# Side-chain swaps in a thioredoxin minibinder

The target was thioredoxin, a small redox protein: MAHEITDETLDEILANNSVVIIDFWAEWCGPCRMVAPVIAELAETYKGKAFIGSINVDENPDSPSKFMIRNIPTILYFKDGKLVDKVVGAMPKATFQTKLDALL

The starting design was an 83-residue minibinder: MSRKEKKRVVESYYNRLMYLYEKKGKDSKEFKDLARKGLLELAPLVPKYHPQFTIIYTALEAGHPDVHPGIFKLMRKVIKELN

In silico complex, binder last:
């Protein structure tokens, strides 16, 4: 299950976790609904190894602006609080997983 | 532009889009053309919501099938904010 991340919790999450994956989404976004179960599966698989969460862009305007998110779904990868990789769009699980494994 | 004037502009787009949605559907050229125009014109008027207008505009241009609930939700939120 992917963790909920908000504009208010983002900095703490990045500070407290060496590897963070963030799925930017909205309820009206069809492709986002296709990615969500993949992200949730990865959150279970990598429990204890990576923090995997999601940000609802309709409820959290600051985070998308901070990272210049223009498209959803967009998945950002952080290592030690720094943005290090990005996937834009709905992709197969292997695409997300390969990038995640590279950071562990 | 005043707060009241901004609100009237957003309400105008909202009402016109709702009418086109009801009469011609979300996939009609008329609905999509007005939606694109509205999303581009409204974003600079309400800077707080500029990122959300941009994300929705991009989704509409990419051909996402169900952007319309996001458009209406955003415009309702903006109208409430401008009260």
């Amino acid at each position: 299950m992917a963790h909920e991340i908000t504009d208010e919790t983002l900095d703490e999450i990045l500070a407290n976790n060496s590897v963070v994956i963030i799925d930017f989404w909205a309820e009206w976004c069809g492709p986002c609904r296709m990615v969500a179960p993949v992200i949730a599966e990865l959150a279970e698989t990598y429990k204890g190894k990576a923090f995997i969460g999601s940000i609802n862009v309709d409820e959290n305007p600051d985070s998308p602006s901070k990272f210049m998110i223009r498209n959803i779904p967009t998945i950002l990868y952080f290592k030690d609080g720094k943005l290090v990789d990005k996937v834009v769009g709905a992709m197969p699980k292997a695409t997300f997983q390969t990038k995640l494994d590279a950071l562990l | 532009m005043s707060r009241k004037e901004k609100k009237r502009v957003v309400e105008s787009y909202y009402n016109r889009l709702m009418y086109l949605y009801e009469k011609k559907g979300k996939d009609s050229k008329e609905f999509k053309d007005l939606a694109r125009k509205g999303l581009l014109e409204l974003a600079p008027l309400v800077p707080k919501y500029h990122p959300q207008f941009t994300i929705i505009y991009t989704a509409l241009e990419a051909g996402h099938p169900d952007v319309h609930p996001g458009i209406f939700k955003l415009m309702r939120k903006v109208i409430k904010e401008l009260n």

The site on thioredoxin spanned three stretches: W28 to P31, V57 to S65, and I69 to I72. Together they offered an aromatic ring, a hydrophobic patch, the acidic pair D58 and E59, and loop backbone available for hydrogen bonds. The binder faced them with helices 3 and 4 and the neighboring loops.

All structures and binding effects here are model predictions, so experiments might show something different.

## 1. I55Y

The first candidate carried I55Y, and predicted affinity decreased sharply. In the parent sequence, I55 on helix 3 nestled among the target's W28, V57, I69, R70 and I72. With tyrosine, no reliable binding pose emerged, suggesting that the larger ring fitted this mostly hydrophobic patch poorly.

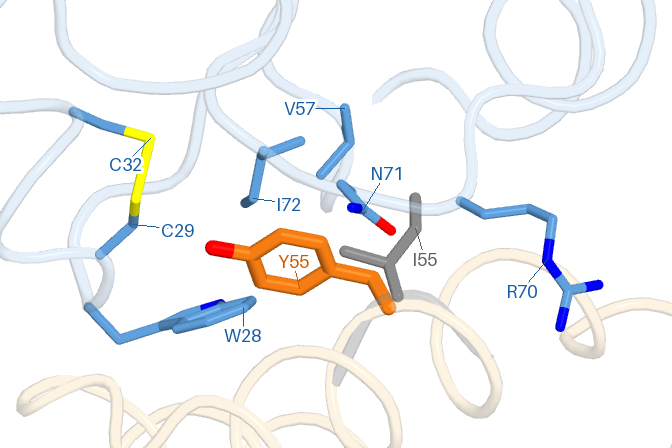
I55Y laid onto the parent's pose near target W28, V57 and I72, with the old side chain gray, the new one orange and target residues blue. Only one of the repeated predictions is pictured each time, with dashes for its possible hydrogen bonds; the text follows the consensus of the predictions, so the two can differ.

## 2. I55Q and K73H

Pairing I55Q with K73H was expected to hurt binding badly. One swap put a polar amide into the hydrophobic patch, while the other removed a helix 4 lysine that had formed a salt bridge with target E59. The binder could not be placed with confidence, and either swap might have been responsible.

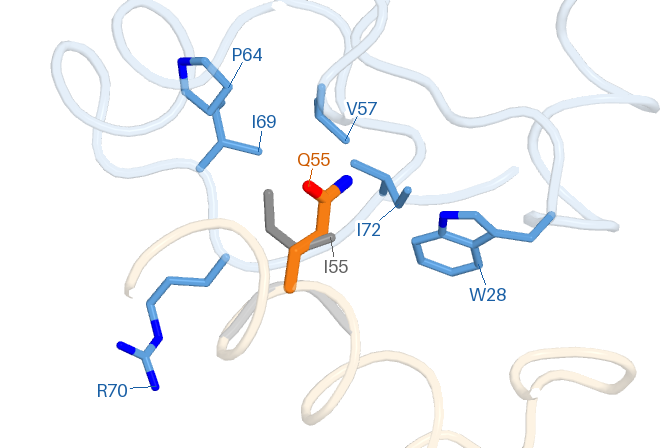
I55Q laid onto the parent's pose among target W28, V57, I69 and I72.

## 3. G70W

G70W, in helix 4, brought a large decrease in predicted affinity. The glycine had only grazed target W28, and the candidate had no dependable pose. There may simply have been no room for tryptophan.

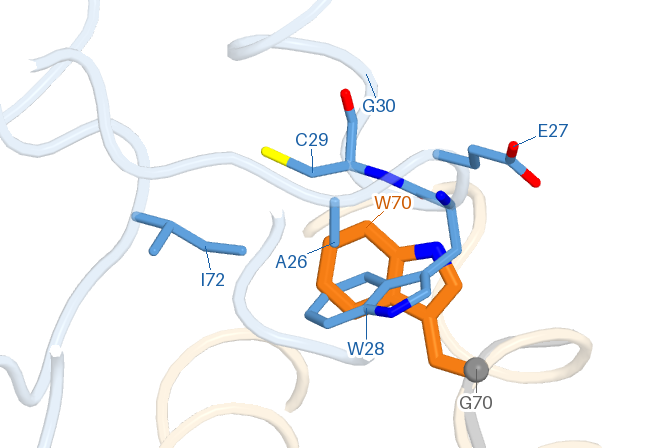
G70W overlaid on the parent's pose beside target E27, W28 and C29.

## 4. K77R

With K77R, predicted affinity held about steady. Arginine preserved this helix 4 position's salt bridge to target E59 and hydrogen bond to the D58 backbone, and also leaned against E59. Either long, positive side chain seemed to suit the acidic loop.

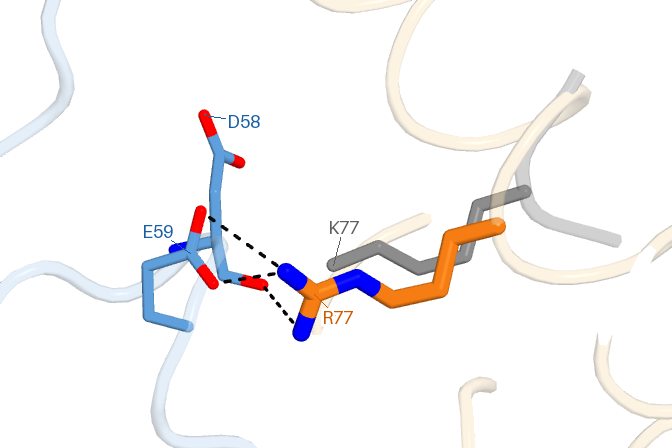
K77R beside target D58 and E59.

## 5. T58S

The helix 3 swap T58S was expected to make little difference. Serine kept the hydrogen bond to the backbone of target R70 but lost threonine's packing there, implying that the extra methyl group contributed little.

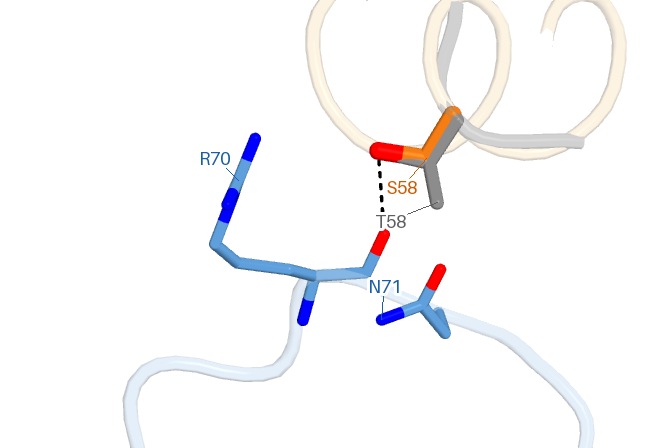
T58S next to target R70 and N71.

## 6. D66E

D66E left predicted affinity essentially unchanged. Both acids merely brushed target W28 from the binder's loop, so the added length found no new partner.

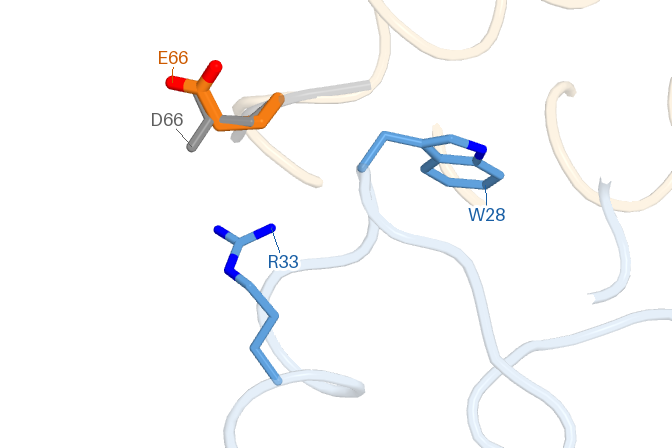
D66E with target W28 and R33.

## 7. T58N and D66N

Predicted affinity increased with T58N and D66N together, and both entered the parent sequence. Binder N58 retained the hydrogen bond to the target's R70 backbone, while N66 stayed at the fringe of target W28. These contacts did not explain the gain, and neither swap was tested alone.

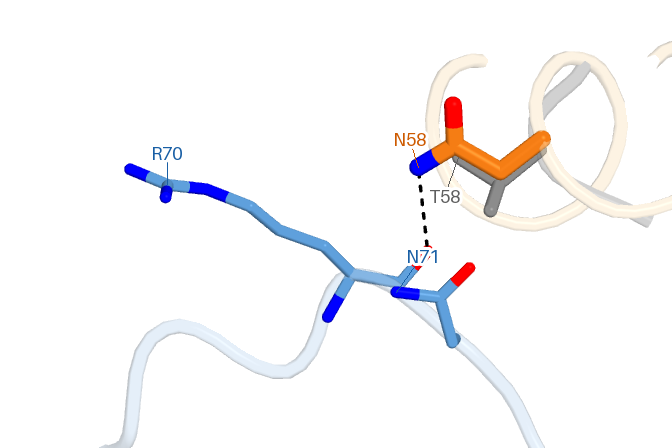
T58N beside target R70 and N71.

## 8. H64E

H64E was expected to help binding and was carried forward. The loop histidine had rested against target P31. Glutamate instead lay along W28 and C29 and hydrogen-bonded to the G30 backbone, while binder V67 also came to meet W28. A carboxylate is a good acceptor for a backbone NH, which may have anchored the loop.

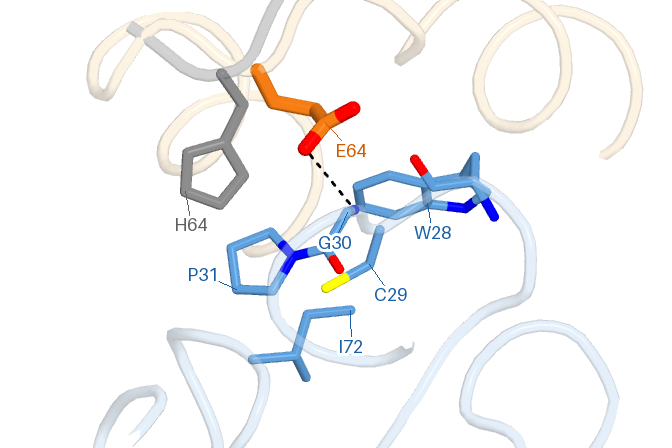
H64E near target W28, C29, G30 and P31.

## 9. I56S and N58Y

Combining I56S and N58Y decreased predicted affinity steeply. On helix 3, I56 had pressed against target W28 and N58 had bonded to the R70 backbone. The candidate lacked a trustworthy pose, perhaps through lost hydrophobic surface, added bulk or both.

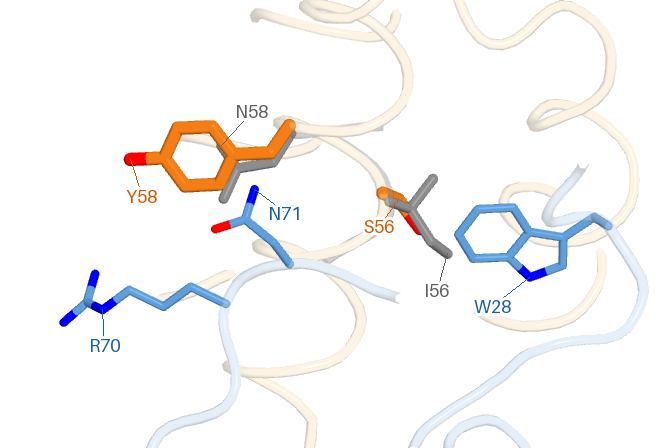
N58Y and I56S with target W28, R70 and N71.

## 10. P51N and I55W

P51N with I55W was expected to hurt severely. Binder P51 had touched target S65, and I55 had occupied the hydrophobic patch, but now the binding pose was uncertain. An oversized ring at 55 would echo the first candidate, though P51N could also have contributed.

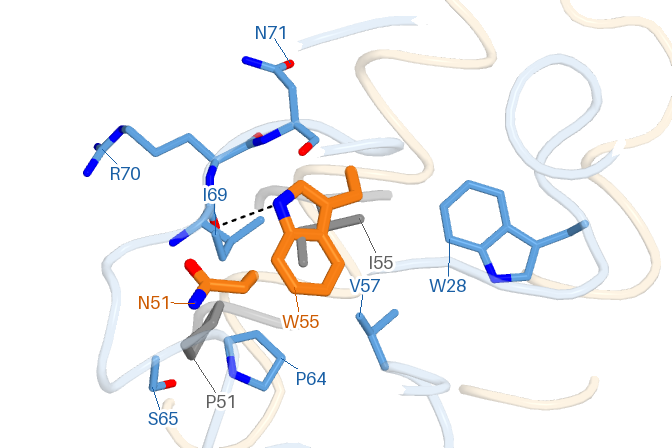
I55W and P51N near target W28, V57, S65 and I69.

## 11. P51A

P51A produced a large increase in predicted affinity and joined the parent sequence. Alanine kept the contact with target S65 and added P64. Proline restricts the backbone and lacks an amide hydrogen, so replacing it may have let this part of helix 3 settle more comfortably against the target.

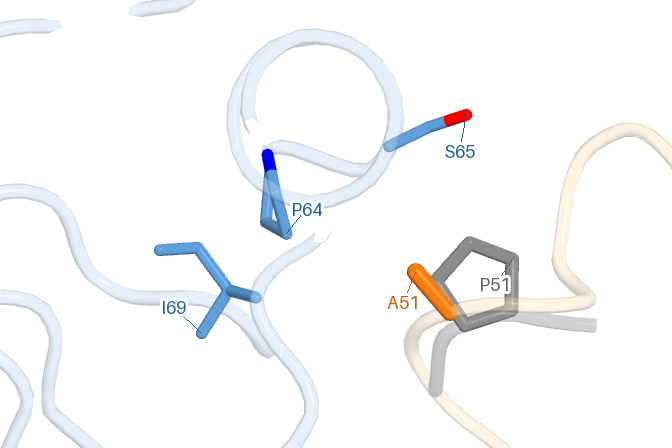
P51A facing target P64, S65 and I69.

## 12. Y49H and P69I

Together, Y49H and P69I were expected to help, and both were kept. The binder's loop residue 49 still touched target P61, while its new I69 on helix 4 reached target W28, where proline had made no lasting contact. Binder K73 gained contact with target D58, although I55 left W28 and K77 lost its bond to the D58 backbone. Neither swap could be credited separately.

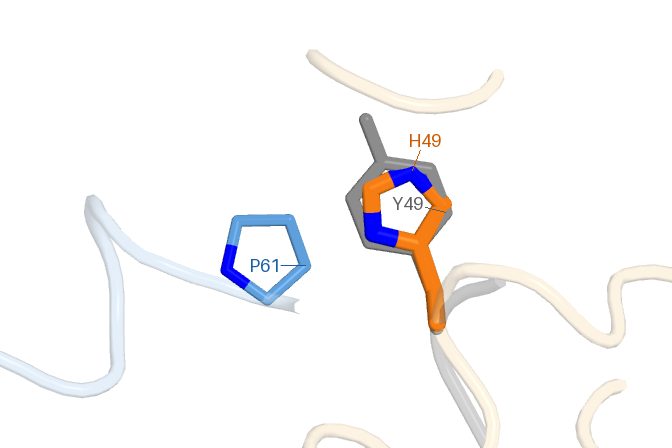
Y49H beside target P61.

## 13. I55Y

On the updated parent sequence, I55Y greatly decreased predicted affinity. Tyrosine gave up target I69, reached W28 and N71, and hydrogen-bonded to the V57 backbone. Elsewhere, binder Q52 lost its bond to the target's D58 backbone, and K73 and K77 lost their salt bridges to E59, though K73 gained one to D58. Accommodating the ring apparently disturbed the surrounding polar contacts.

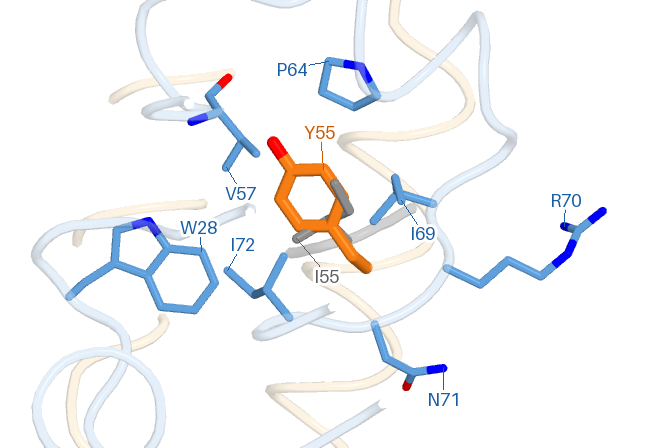
I55Y among target W28, V57, R70, N71 and I72.

## 14. Q52F and V67D

The candidate with Q52F and V67D was expected to hurt binding substantially. On helix 3, phenylalanine touched target W28, V57 and D58 but could not make glutamine's hydrogen bonds to the V57 and D58 backbone. On helix 4, aspartate all but lost valine's contact with W28. Binder E64 also shifted from target W28, C29 and G30 to P31. New W28 contacts from binder I55 and N66 evidently did not compensate, and the blame could lie with either swap.

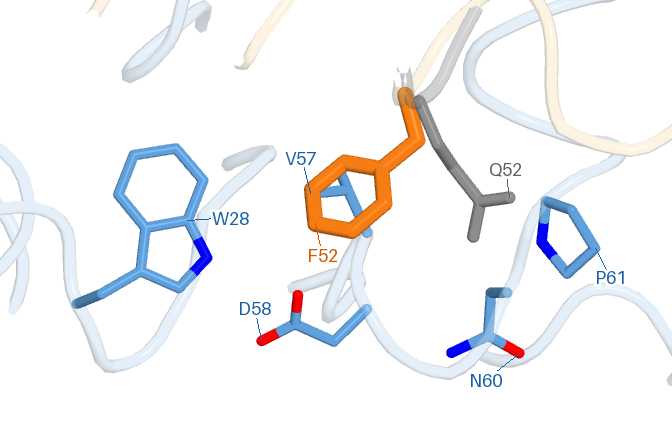
Q52F near target W28, V57, D58 and P61.

## 15. A51I

Predicted affinity hardly moved with A51I. Isoleucine kept target P64 and S65 and added target I69, while binder H49 lost contact with P61. The earlier gain at 51 therefore probably owed more to removing proline or reaching P64 than to alanine's small size.

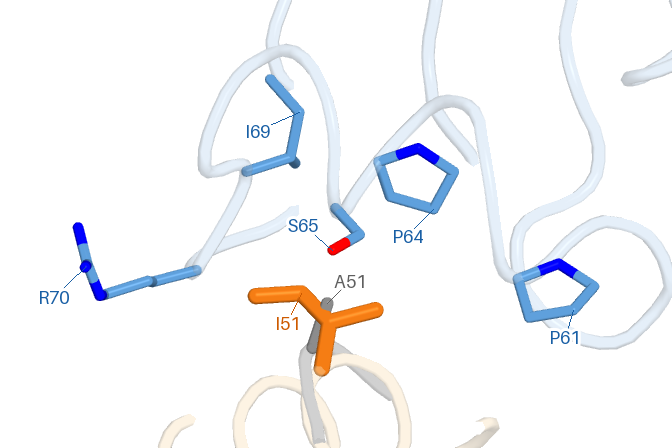
A51I with target P61, P64, S65 and I69.

## 16. A59L

A59L was expected neither to help nor to hurt. The longer helix 3 side chain stayed against target W28 and extended to I72, and binder K73 gained a salt bridge to D58. Leucine seemed to fit, but the extra contacts brought no clear advantage.

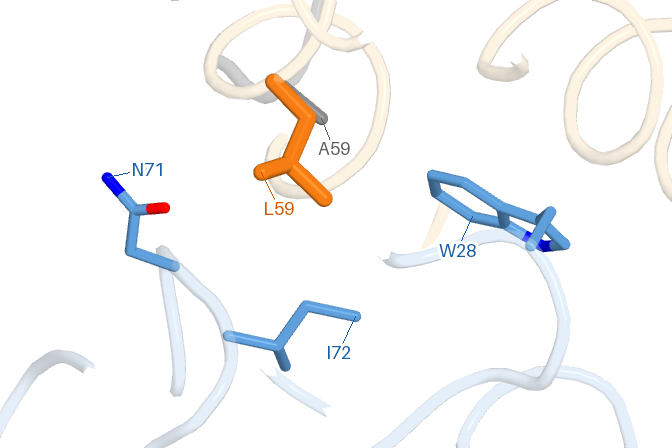
A59L near target W28, N71 and I72.

## 17. I69D

The binder swap I69D left predicted affinity about where it was. Aspartate scarcely reached target W28, while binder I55 regained contact with that ring, possibly compensating. Isoleucine thus looked dispensable here, hinting that candidate 12 had benefited from H49 or from losing P69.

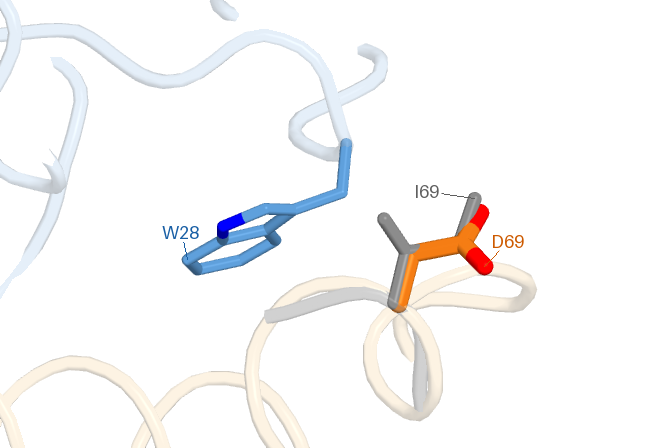
Binder I69D beside target W28.

## 18. E64Y

E64Y had little effect on predicted affinity. Tyrosine kept target C29, traded W28 for P31, and hydrogen-bonded to the backbone of I72 instead of G30. Binder K77 also recovered its bond to the D58 backbone. One backbone anchor for the loop may have substituted for another.

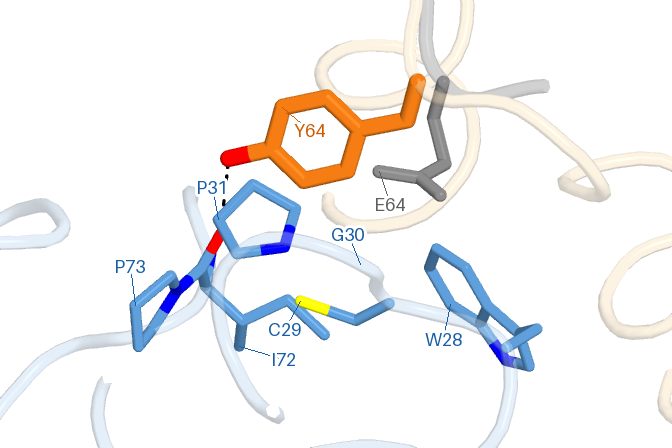
E64Y near target C29, G30, P31 and I72.

## What thioredoxin wants from a binder

The best design was candidate 12, carrying Y49H, P51A, T58N, H64E, D66N and P69I. Its interface was confidently modelled, and its predicted affinity was far above that of the start.

Its sequence was: MSRKEKKRVVESYYNRLMYLYEKKGKDSKEFKDLARKGLLELAPLVPKHHAQFTIIYNALEAGEPNVHIGIFKLMRKVIKELN

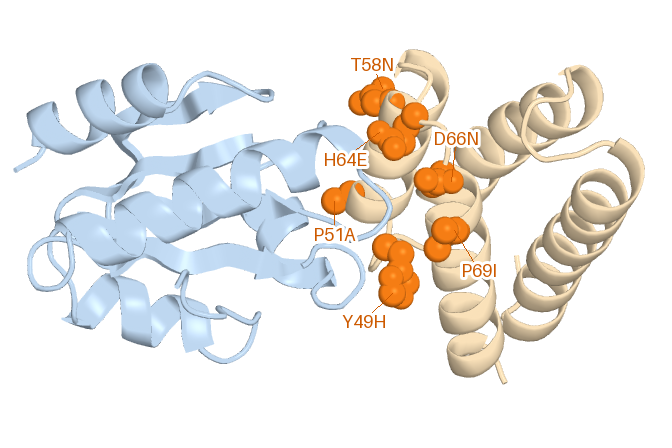
The final complex, with thioredoxin pale blue, the binder pale orange and side chains that differ from the start as orange spheres.

The predictions favored a hydrophobic center, with isoleucine at binder position 55 against target V57, I69, R70 and I72. Beside it, binder I56, A59, V67 and I69 gathered around target W28, although 59 tolerated leucine and 69 even tolerated aspartate. At 51, alanine or isoleucine against target P64 and S65 was preferred to proline.

Around that center, the favored designs hydrogen-bonded to the target's backbone: binder Q52 to V57 and D58, N58 to R70, and E64 to G30, with tyrosine a comparable option at 64. Positive side chains at binder 73 and 77 paired with target E59, and either lysine or arginine served at 77.

The clearest things to avoid were tyrosine at 55 and tryptophan at 70. The predictions also disfavored I55Q with K73H, P51N with I55W, I56S with N58Y, and Q52F with V67D, though only as pairs. Overall, they favored a snug hydrophobic center that left the surrounding hydrogen bonds and salt bridges intact.